Side chain by side chain: a nanobody against an Edaphobacter Hpt domain

The target, an Hpt domain-containing protein from an unclassified Edaphobacter: MTNYSMTPISQPDPEIFALLEDLWKRHLPVTRERLDLLQQAVQMAVAGSLDETKRDEAQTVAHKLAGNLGMFGYREAGEIAGEIEHHFKTLVPSAANELSTYMQRLLASLDGHI

The starting binder, a nanobody: QVQLVETGGGSVQAGDSLTLSCAASERIDRAEFMGWYRQVPGKEREPVAALDVDDGKINYADSVEGRFTISRDNAKNTMYLRMSSLKPEDTAVYYCAALRVYSPRNIDTYWGQGTQVTVSS

Here is the predicted structure of the unmutated complex.
């Protein structure tokens, strides 16, 4: 008897990764909302219209994204979100273009997953 | 603002047991997920043990199944990772983590600072 009907066994730990993927998908709408908020804050920073309240909110959202993305295995995205948090914390007008670059990289790192 | 603090890391010999603790600064109500991750330097952080709080299911990475046990003491707001039959390959920084959902738009992720476990042959 052959094993033709066996499903390929993943080298990763399929039950733990399936749990994490389910949680990722379950909370994907929140992740999208956070990314949208962050992108809007970056656009306001580039335009010179980001006030302190919105800067603080964006910093907080970036912090939450960094932790959340890292939990679900998006290591690069989580690290980029951490850099965005740092730039909002110490934001000066000359750093707004760096924020835009990091935001583009964050979205690219999640392409196909959101 | 929940804070998670890991303790119990250290250096041990292969075959030894060690128990890690993850103390939360307040009760973690509305948690959906609690778990342990580890990171070997130069490698990606990987999940080790996970508890789906909603249905009580516990999952372990294949590399630790049968050797590691996740548990918790709700009265102390503490989660544990009991590690037995330790191998040099288990050498890593261990992190605890939790996902807490207050509402559809208020979801928080918490990480501890990490605790080093070193297993010598």

The site is mostly helical. It includes the target's hydrophobic I16, F17, L19, L20, L23, V30, M71 and F72, along with polar and charged residues such as E15, R26, H27, E33, R34, K64 and N68. The nanobody meets it with its framework and all three CDR loops. Numbering runs sequentially along each chain and follows no antibody scheme.

All structures and binding effects here are computed, and none is measured at the bench. Each design makes one replacement in the parent sequence, meaning the best binder so far.

Q: What happens with L99G, in the binder's CDR3?

A: The design is predicted to bind far worse. L99 rests against target M71 and F72, and glycine has no side chain to put there. The variant cannot be placed reliably on the target, so lost hydrophobic packing is a likely but unconfirmed cause.

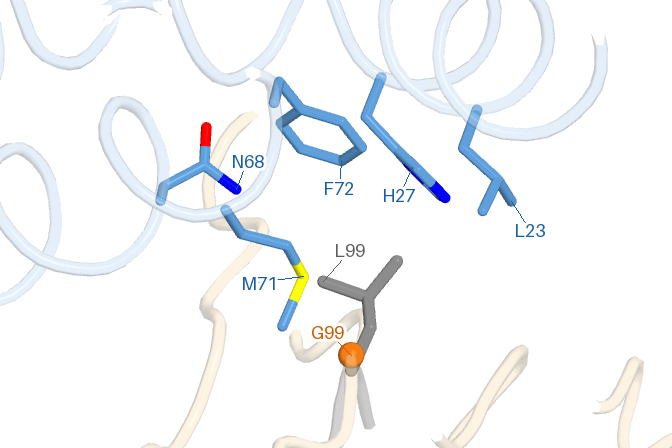
L99G laid onto the parent's pose near target L23, H27, M71 and F72, with the old side chain gray, the new one orange and target residues blue. Only one of the repeated predictions is pictured each time, with dashes for its possible hydrogen bonds; some don't hold up in repeat predictions, and the text doesn't count them.

Q: How does R105Q, also in CDR3, fare?

A: It comes out about level in the prediction, and the parent sequence stays. Arginine forms a salt bridge with target E33, whereas neutral glutamine only grazes V30 and E33. Elsewhere, binder V101 gains contact with target H27, and binder D62 loses a backbone hydrogen bond to target D13.

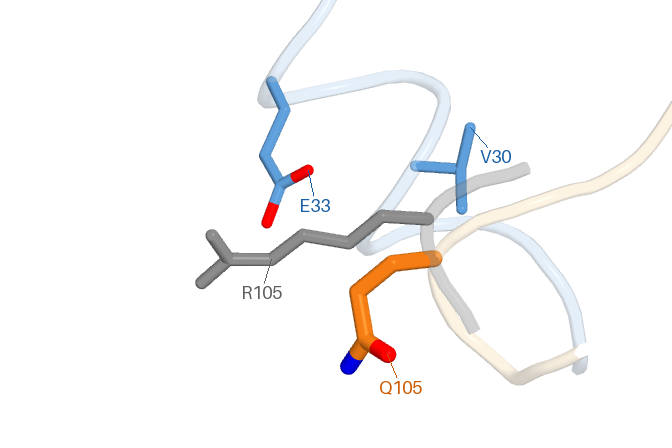
R105Q beside target V30 and E33.

Q: What does I107T do in the same loop?

A: It underperforms in silico. Isoleucine lies against target H27 and V30 while its backbone hydrogen-bonds to R34. Threonine is similarly branched but smaller and polar, so it may cover that surface less well, though its own contacts are uncertain.

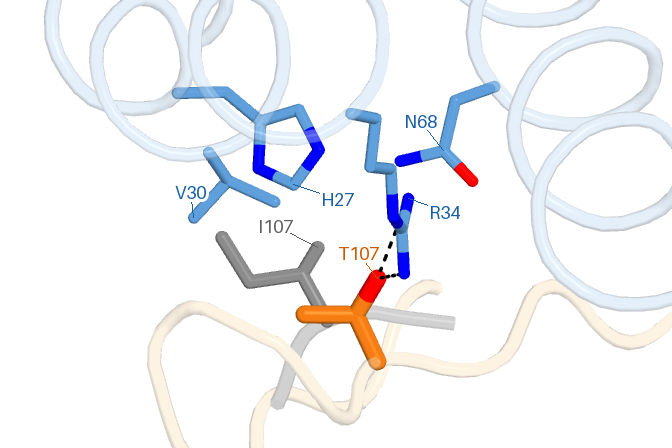
I107T with target H27, V30, R34 and N68.

Q: In CDR1, what follows from E32I?

A: The calculation strongly disfavors it. Glutamate makes a salt bridge with target R26 and a hydrogen bond to H27. No dependable model of the new complex emerges, but an isoleucine side chain can form neither bond, which plausibly explains the drop.

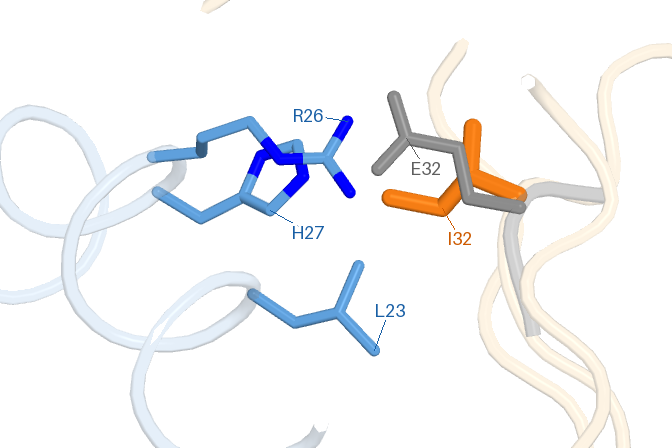
E32I near target L23, R26 and H27.

Q: How does T109I in CDR3 compare with the parent sequence?

A: It comes out behind in the prediction. Threonine fits against target G67, N68 and M71 and hydrogen-bonds to N68. Isoleucine adds bulk and removes the hydroxyl. Either could matter, and the variant's position is too uncertain to tell which.

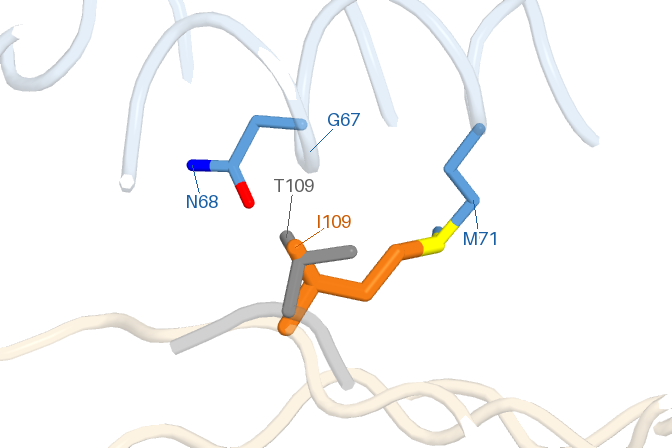
T109I alongside target G67, N68 and M71.

Q: What is the effect of F33I in CDR1?

A: Predicted binding is much worse. The phenylalanine ring spans target L19, L20, L23 and M71, joining hydrophobic residues from separate stretches of the chain. Isoleucine is hydrophobic too but probably lacks the reach, although there is no trustworthy structure to confirm this.

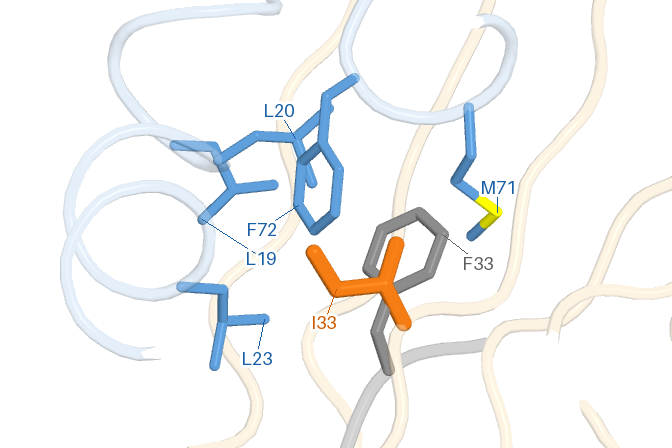
F33I among target L19, L20, L23, M71 and F72.

Q: Back in CDR3, what comes of R105A?

A: The calculation has no real preference, so the replacement is not kept. Alanine gives up the salt bridge to target E33 and merely brushes V30. Separately, binder E44 gains a salt bridge with target R75.

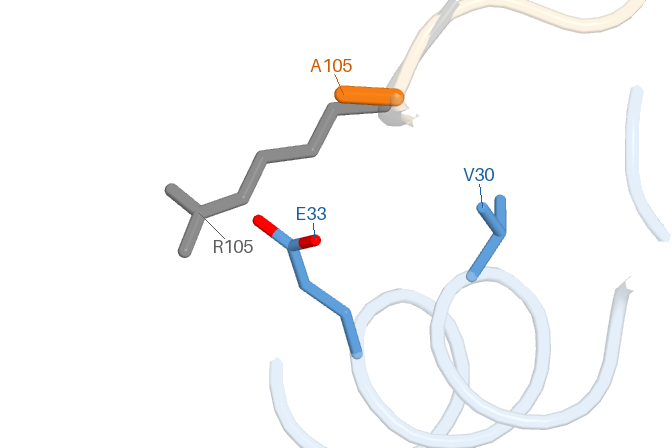
R105A next to target V30 and E33.

Q: And R105S?

A: This design performs about the same in silico, leaving the starting nanobody as the parent sequence. Serine also loses the bridge to target E33 and hardly reaches V30. Since three neutral residues all match arginine, that bridge seems to add little, perhaps because water competes well for the charges.

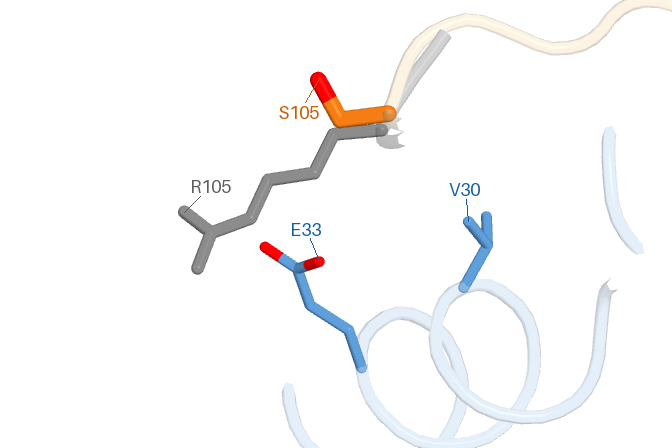
R105S with target V30 and E33.

Q: In CDR2, what does D52L do?

A: It outperforms the parent sequence in silico by a wide margin and is carried forward. Aspartate scarcely meets target L19, while leucine settles against both L19 and L23. The likely benefit is that a charge beside a hydrophobic patch gives way to a side chain that covers it.

Other contacts shift too. Binder N59 reaches target L19, binder L99 reaches target H27, and binder E44 forms a salt bridge with target R75, while binder T109 loses its packing against target G67.

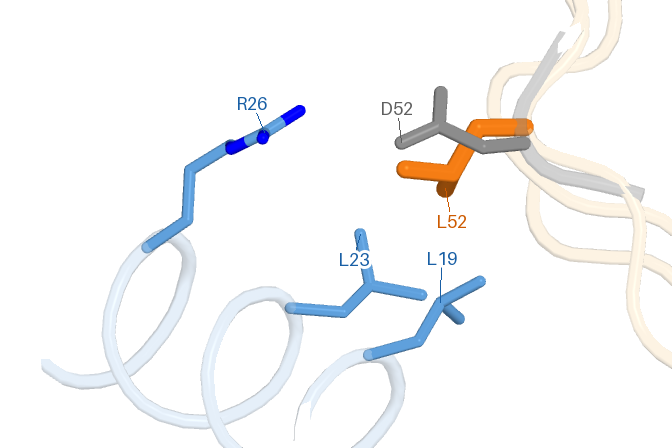
D52L near target L19, L23 and R26.

Q: With L52 in place, how does T109F in CDR3 fare?

A: It falls far behind in the prediction. In this parent sequence, threonine hydrogen-bonds to the backbone of target G67 and N68. Phenylalanine still touches N68 and M71 and adds F72, but those bonds disappear, and binder L99 loses target H27 and F72. The ring appears to sacrifice polar bonds while displacing a neighbor.

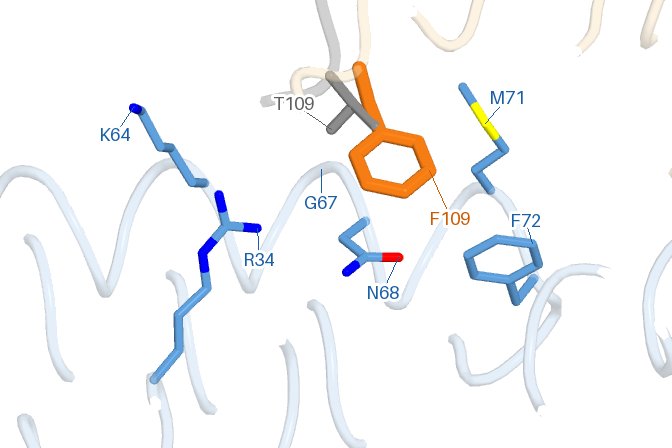
T109F with target residues including G67, N68, M71 and F72.

Q: What about L99M, in the same loop?

A: The design is predicted to bind worse. Methionine touches the same target residues as leucine (L23, H27, M71 and F72), so its own contacts do not explain the result. Small rearrangements may contribute: binder V101 and T109 gain some packing, but T109 loses its bond to the target's N68 backbone, and binder E44 loses its bridge to target R75.

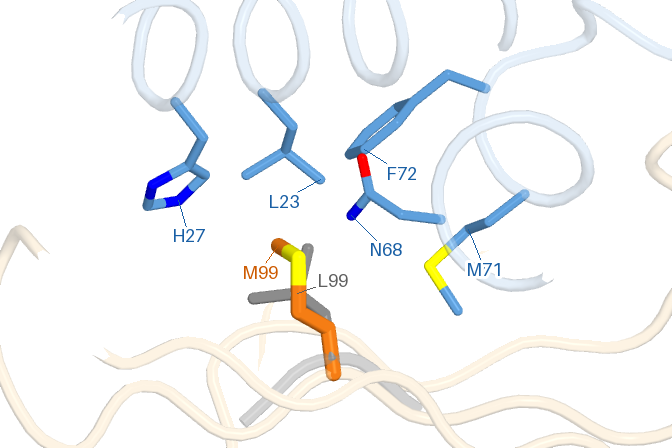
L99M among target L23, H27, M71 and F72.

Q: At the end of CDR3, what is the effect of Y110F?

A: Predicted binding is essentially unchanged, and tyrosine stays. Either ring makes only glancing contact with target M71, so the hydroxyl that distinguishes them seems to have little role at the interface.

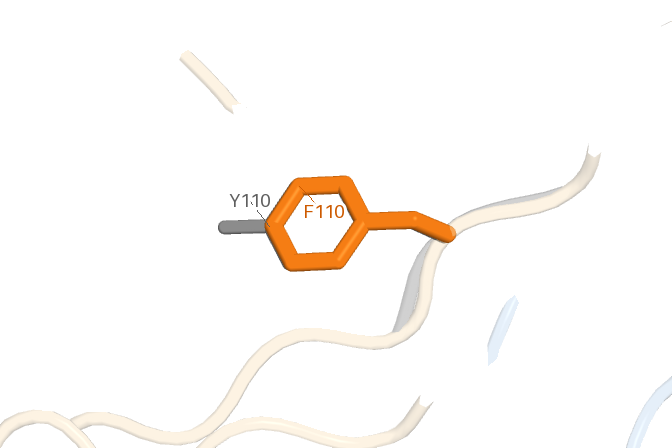
Y110F, with no target residue close enough to be drawn.

Q: How does N59R in CDR2 compare?

A: It is favored by the calculation and joins D52L in the parent sequence. Asparagine hydrogen-bonds to target E15 and lies along E15, I16 and L19. Arginine keeps that packing and makes a salt bridge with E15. Its long stem and positive tip probably suit a spot where hydrophobic residues adjoin an acid.

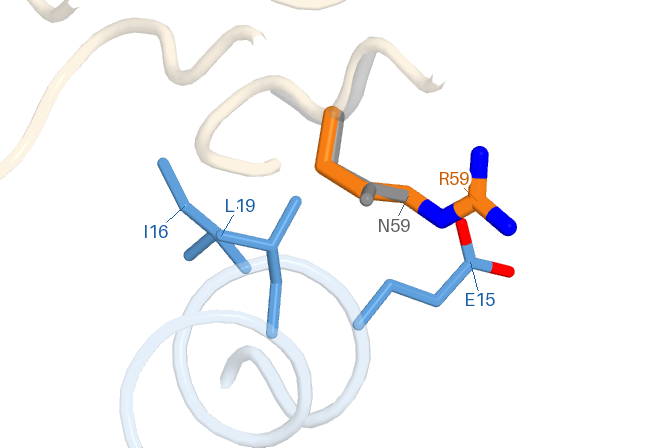
N59R beside target E15, I16 and L19.

Q: What happens when that position changes again, with R59L?

A: The design underperforms in silico, so arginine remains. Leucine still contacts target E15, I16 and L19 but cannot form the salt bridge, and binder L99 slips away from target H27 and F72. Asparagine, arginine and leucine all touch the same residues here, which points to charge pairing as arginine's advantage.

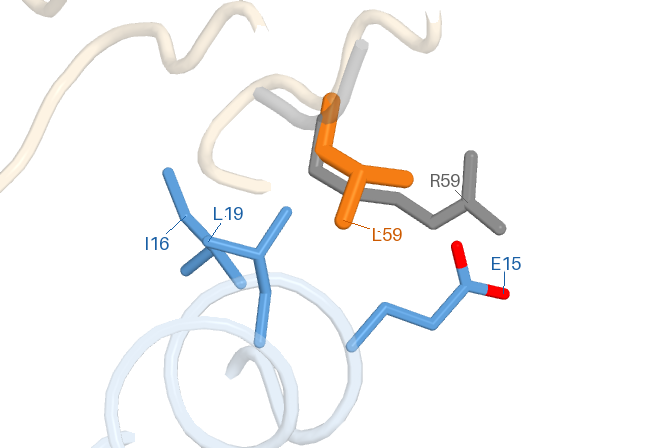
R59L beside target E15, I16 and L19.

Q: What does D108E do in CDR3?

A: The prediction is roughly a tie, and aspartate is retained. Aspartate forms salt bridges with target R34 and K64. The longer glutamate keeps only the K64 bridge but also packs against that lysine, which may compensate.

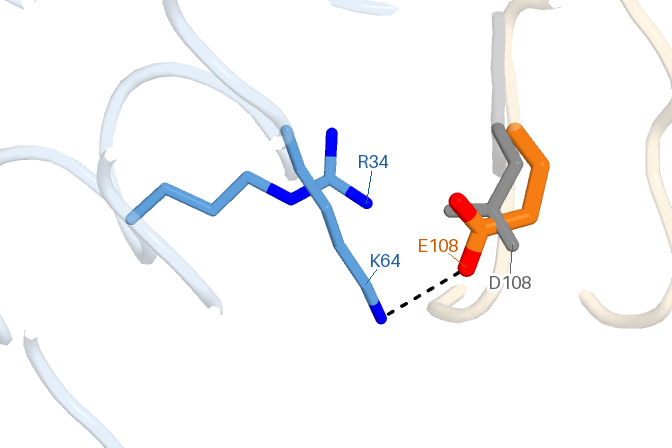
D108E with target R34 and K64.

Q: One position along, how does T109Y fare?

A: It is disfavored by the calculation. Tyrosine spreads over target G67, N68, M71 and F72, but threonine's hydrogen bond to the N68 backbone is gone, and binder L99 loses target M71. Tyrosine's hydroxyl presumably sits too far out to substitute. Together with isoleucine and phenylalanine, this suggests a position suited to a small polar residue.

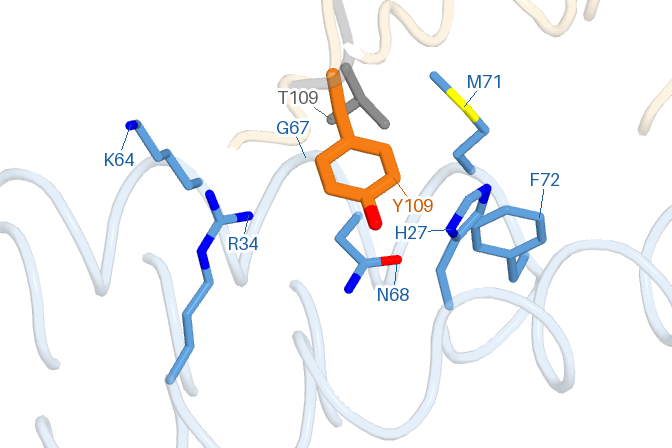
T109Y with target residues including G67, N68, M71 and F72.

Q: Near the start of CDR3, what comes of A98M?

A: It is predicted to bind about as well as the parent sequence and is not adopted. Alanine and methionine both just skim target M71, so the extra length finds no new surface on the target.

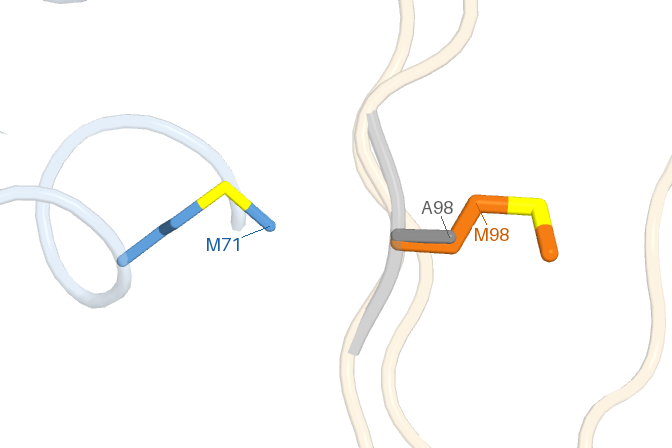
A98M near target M71.

Q: In CDR1, what is the effect of E32D?

A: The design comes out far behind in the prediction. Glutamate lies against target L23, pairs with R26 and hydrogen-bonds to H27. Aspartate has the same charge but is one carbon shorter, and it holds no consistent contact with the target. Taken with E32I, this implies that the position needs both charge and reach.

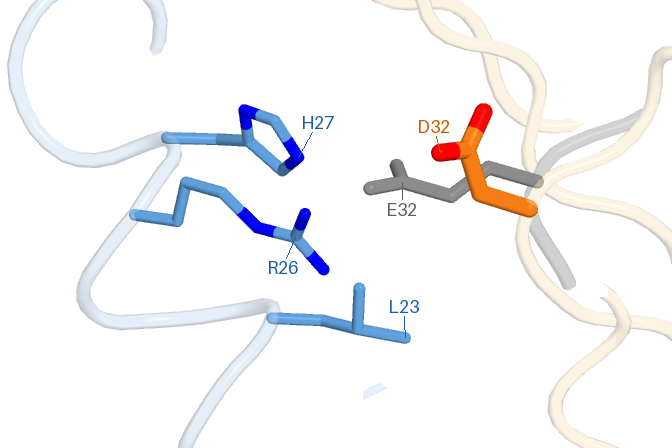
E32D with target L23, R26 and H27.

Q: How does the neighboring replacement F33V compare?

A: It underperforms in silico, and phenylalanine stays. Valine keeps target L23 and M71 but loses L19 and L20. Binder A50 and L99 also lose packing, while binder N106 and T109 gain hydrogen bonds to target K64 and N68, respectively. As with isoleucine, a smaller branched side chain seems unable to cover what the ring covers.

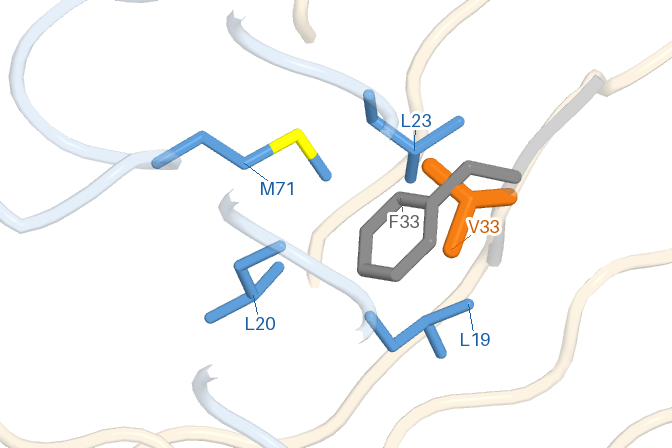
F33V among target L19, L20, L23 and M71.

The best design overall carries D52L/N59R. It is predicted to bind far better than the starting nanobody, and its interface is modelled with confidence.

Its sequence: QVQLVETGGGSVQAGDSLTLSCAASERIDRAEFMGWYRQVPGKEREPVAALLVDDGKIRYADSVEGRFTISRDNAKNTMYLRMSSLKPEDTAVYYCAALRVYSPRNIDTYWGQGTQVTVSS

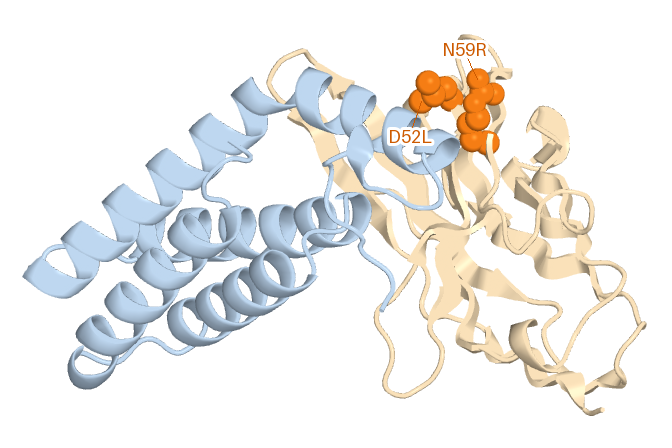
The whole final complex, with the target pale blue, the binder pale orange and the side chains changed by D52L/N59R as orange spheres.

Against this target, the predictions favor a binder that covers the hydrophobic surface formed by target L19, L20, L23, M71 and F72 with side chains of the right shape. That means an aromatic ring at binder position 33 and leucines at 52 and 99, with isoleucine at 107 covering target H27 and V30. Framework residues Y37, P47 and W111 also contact the target in the model, though no replacement tests them.

Around that surface, the predictions favor polar groups that reach particular partners: glutamate at binder position 32 for target R26 and H27, arginine at 59 for target E15, and a compact threonine at 109 for the backbone of target N68. Binder positions 98, 105 and 110 tolerate the replacements tried, and 108 accepts either acid.

The calculations argue against leaving aspartate at binder position 52, shrinking 33 or 107, shortening or neutralizing the acid at 32, and giving up the positive charge at 59. They also disfavor glycine or methionine at 99 and bulk at 109, where a ring touches more of the target yet is predicted to bind worse.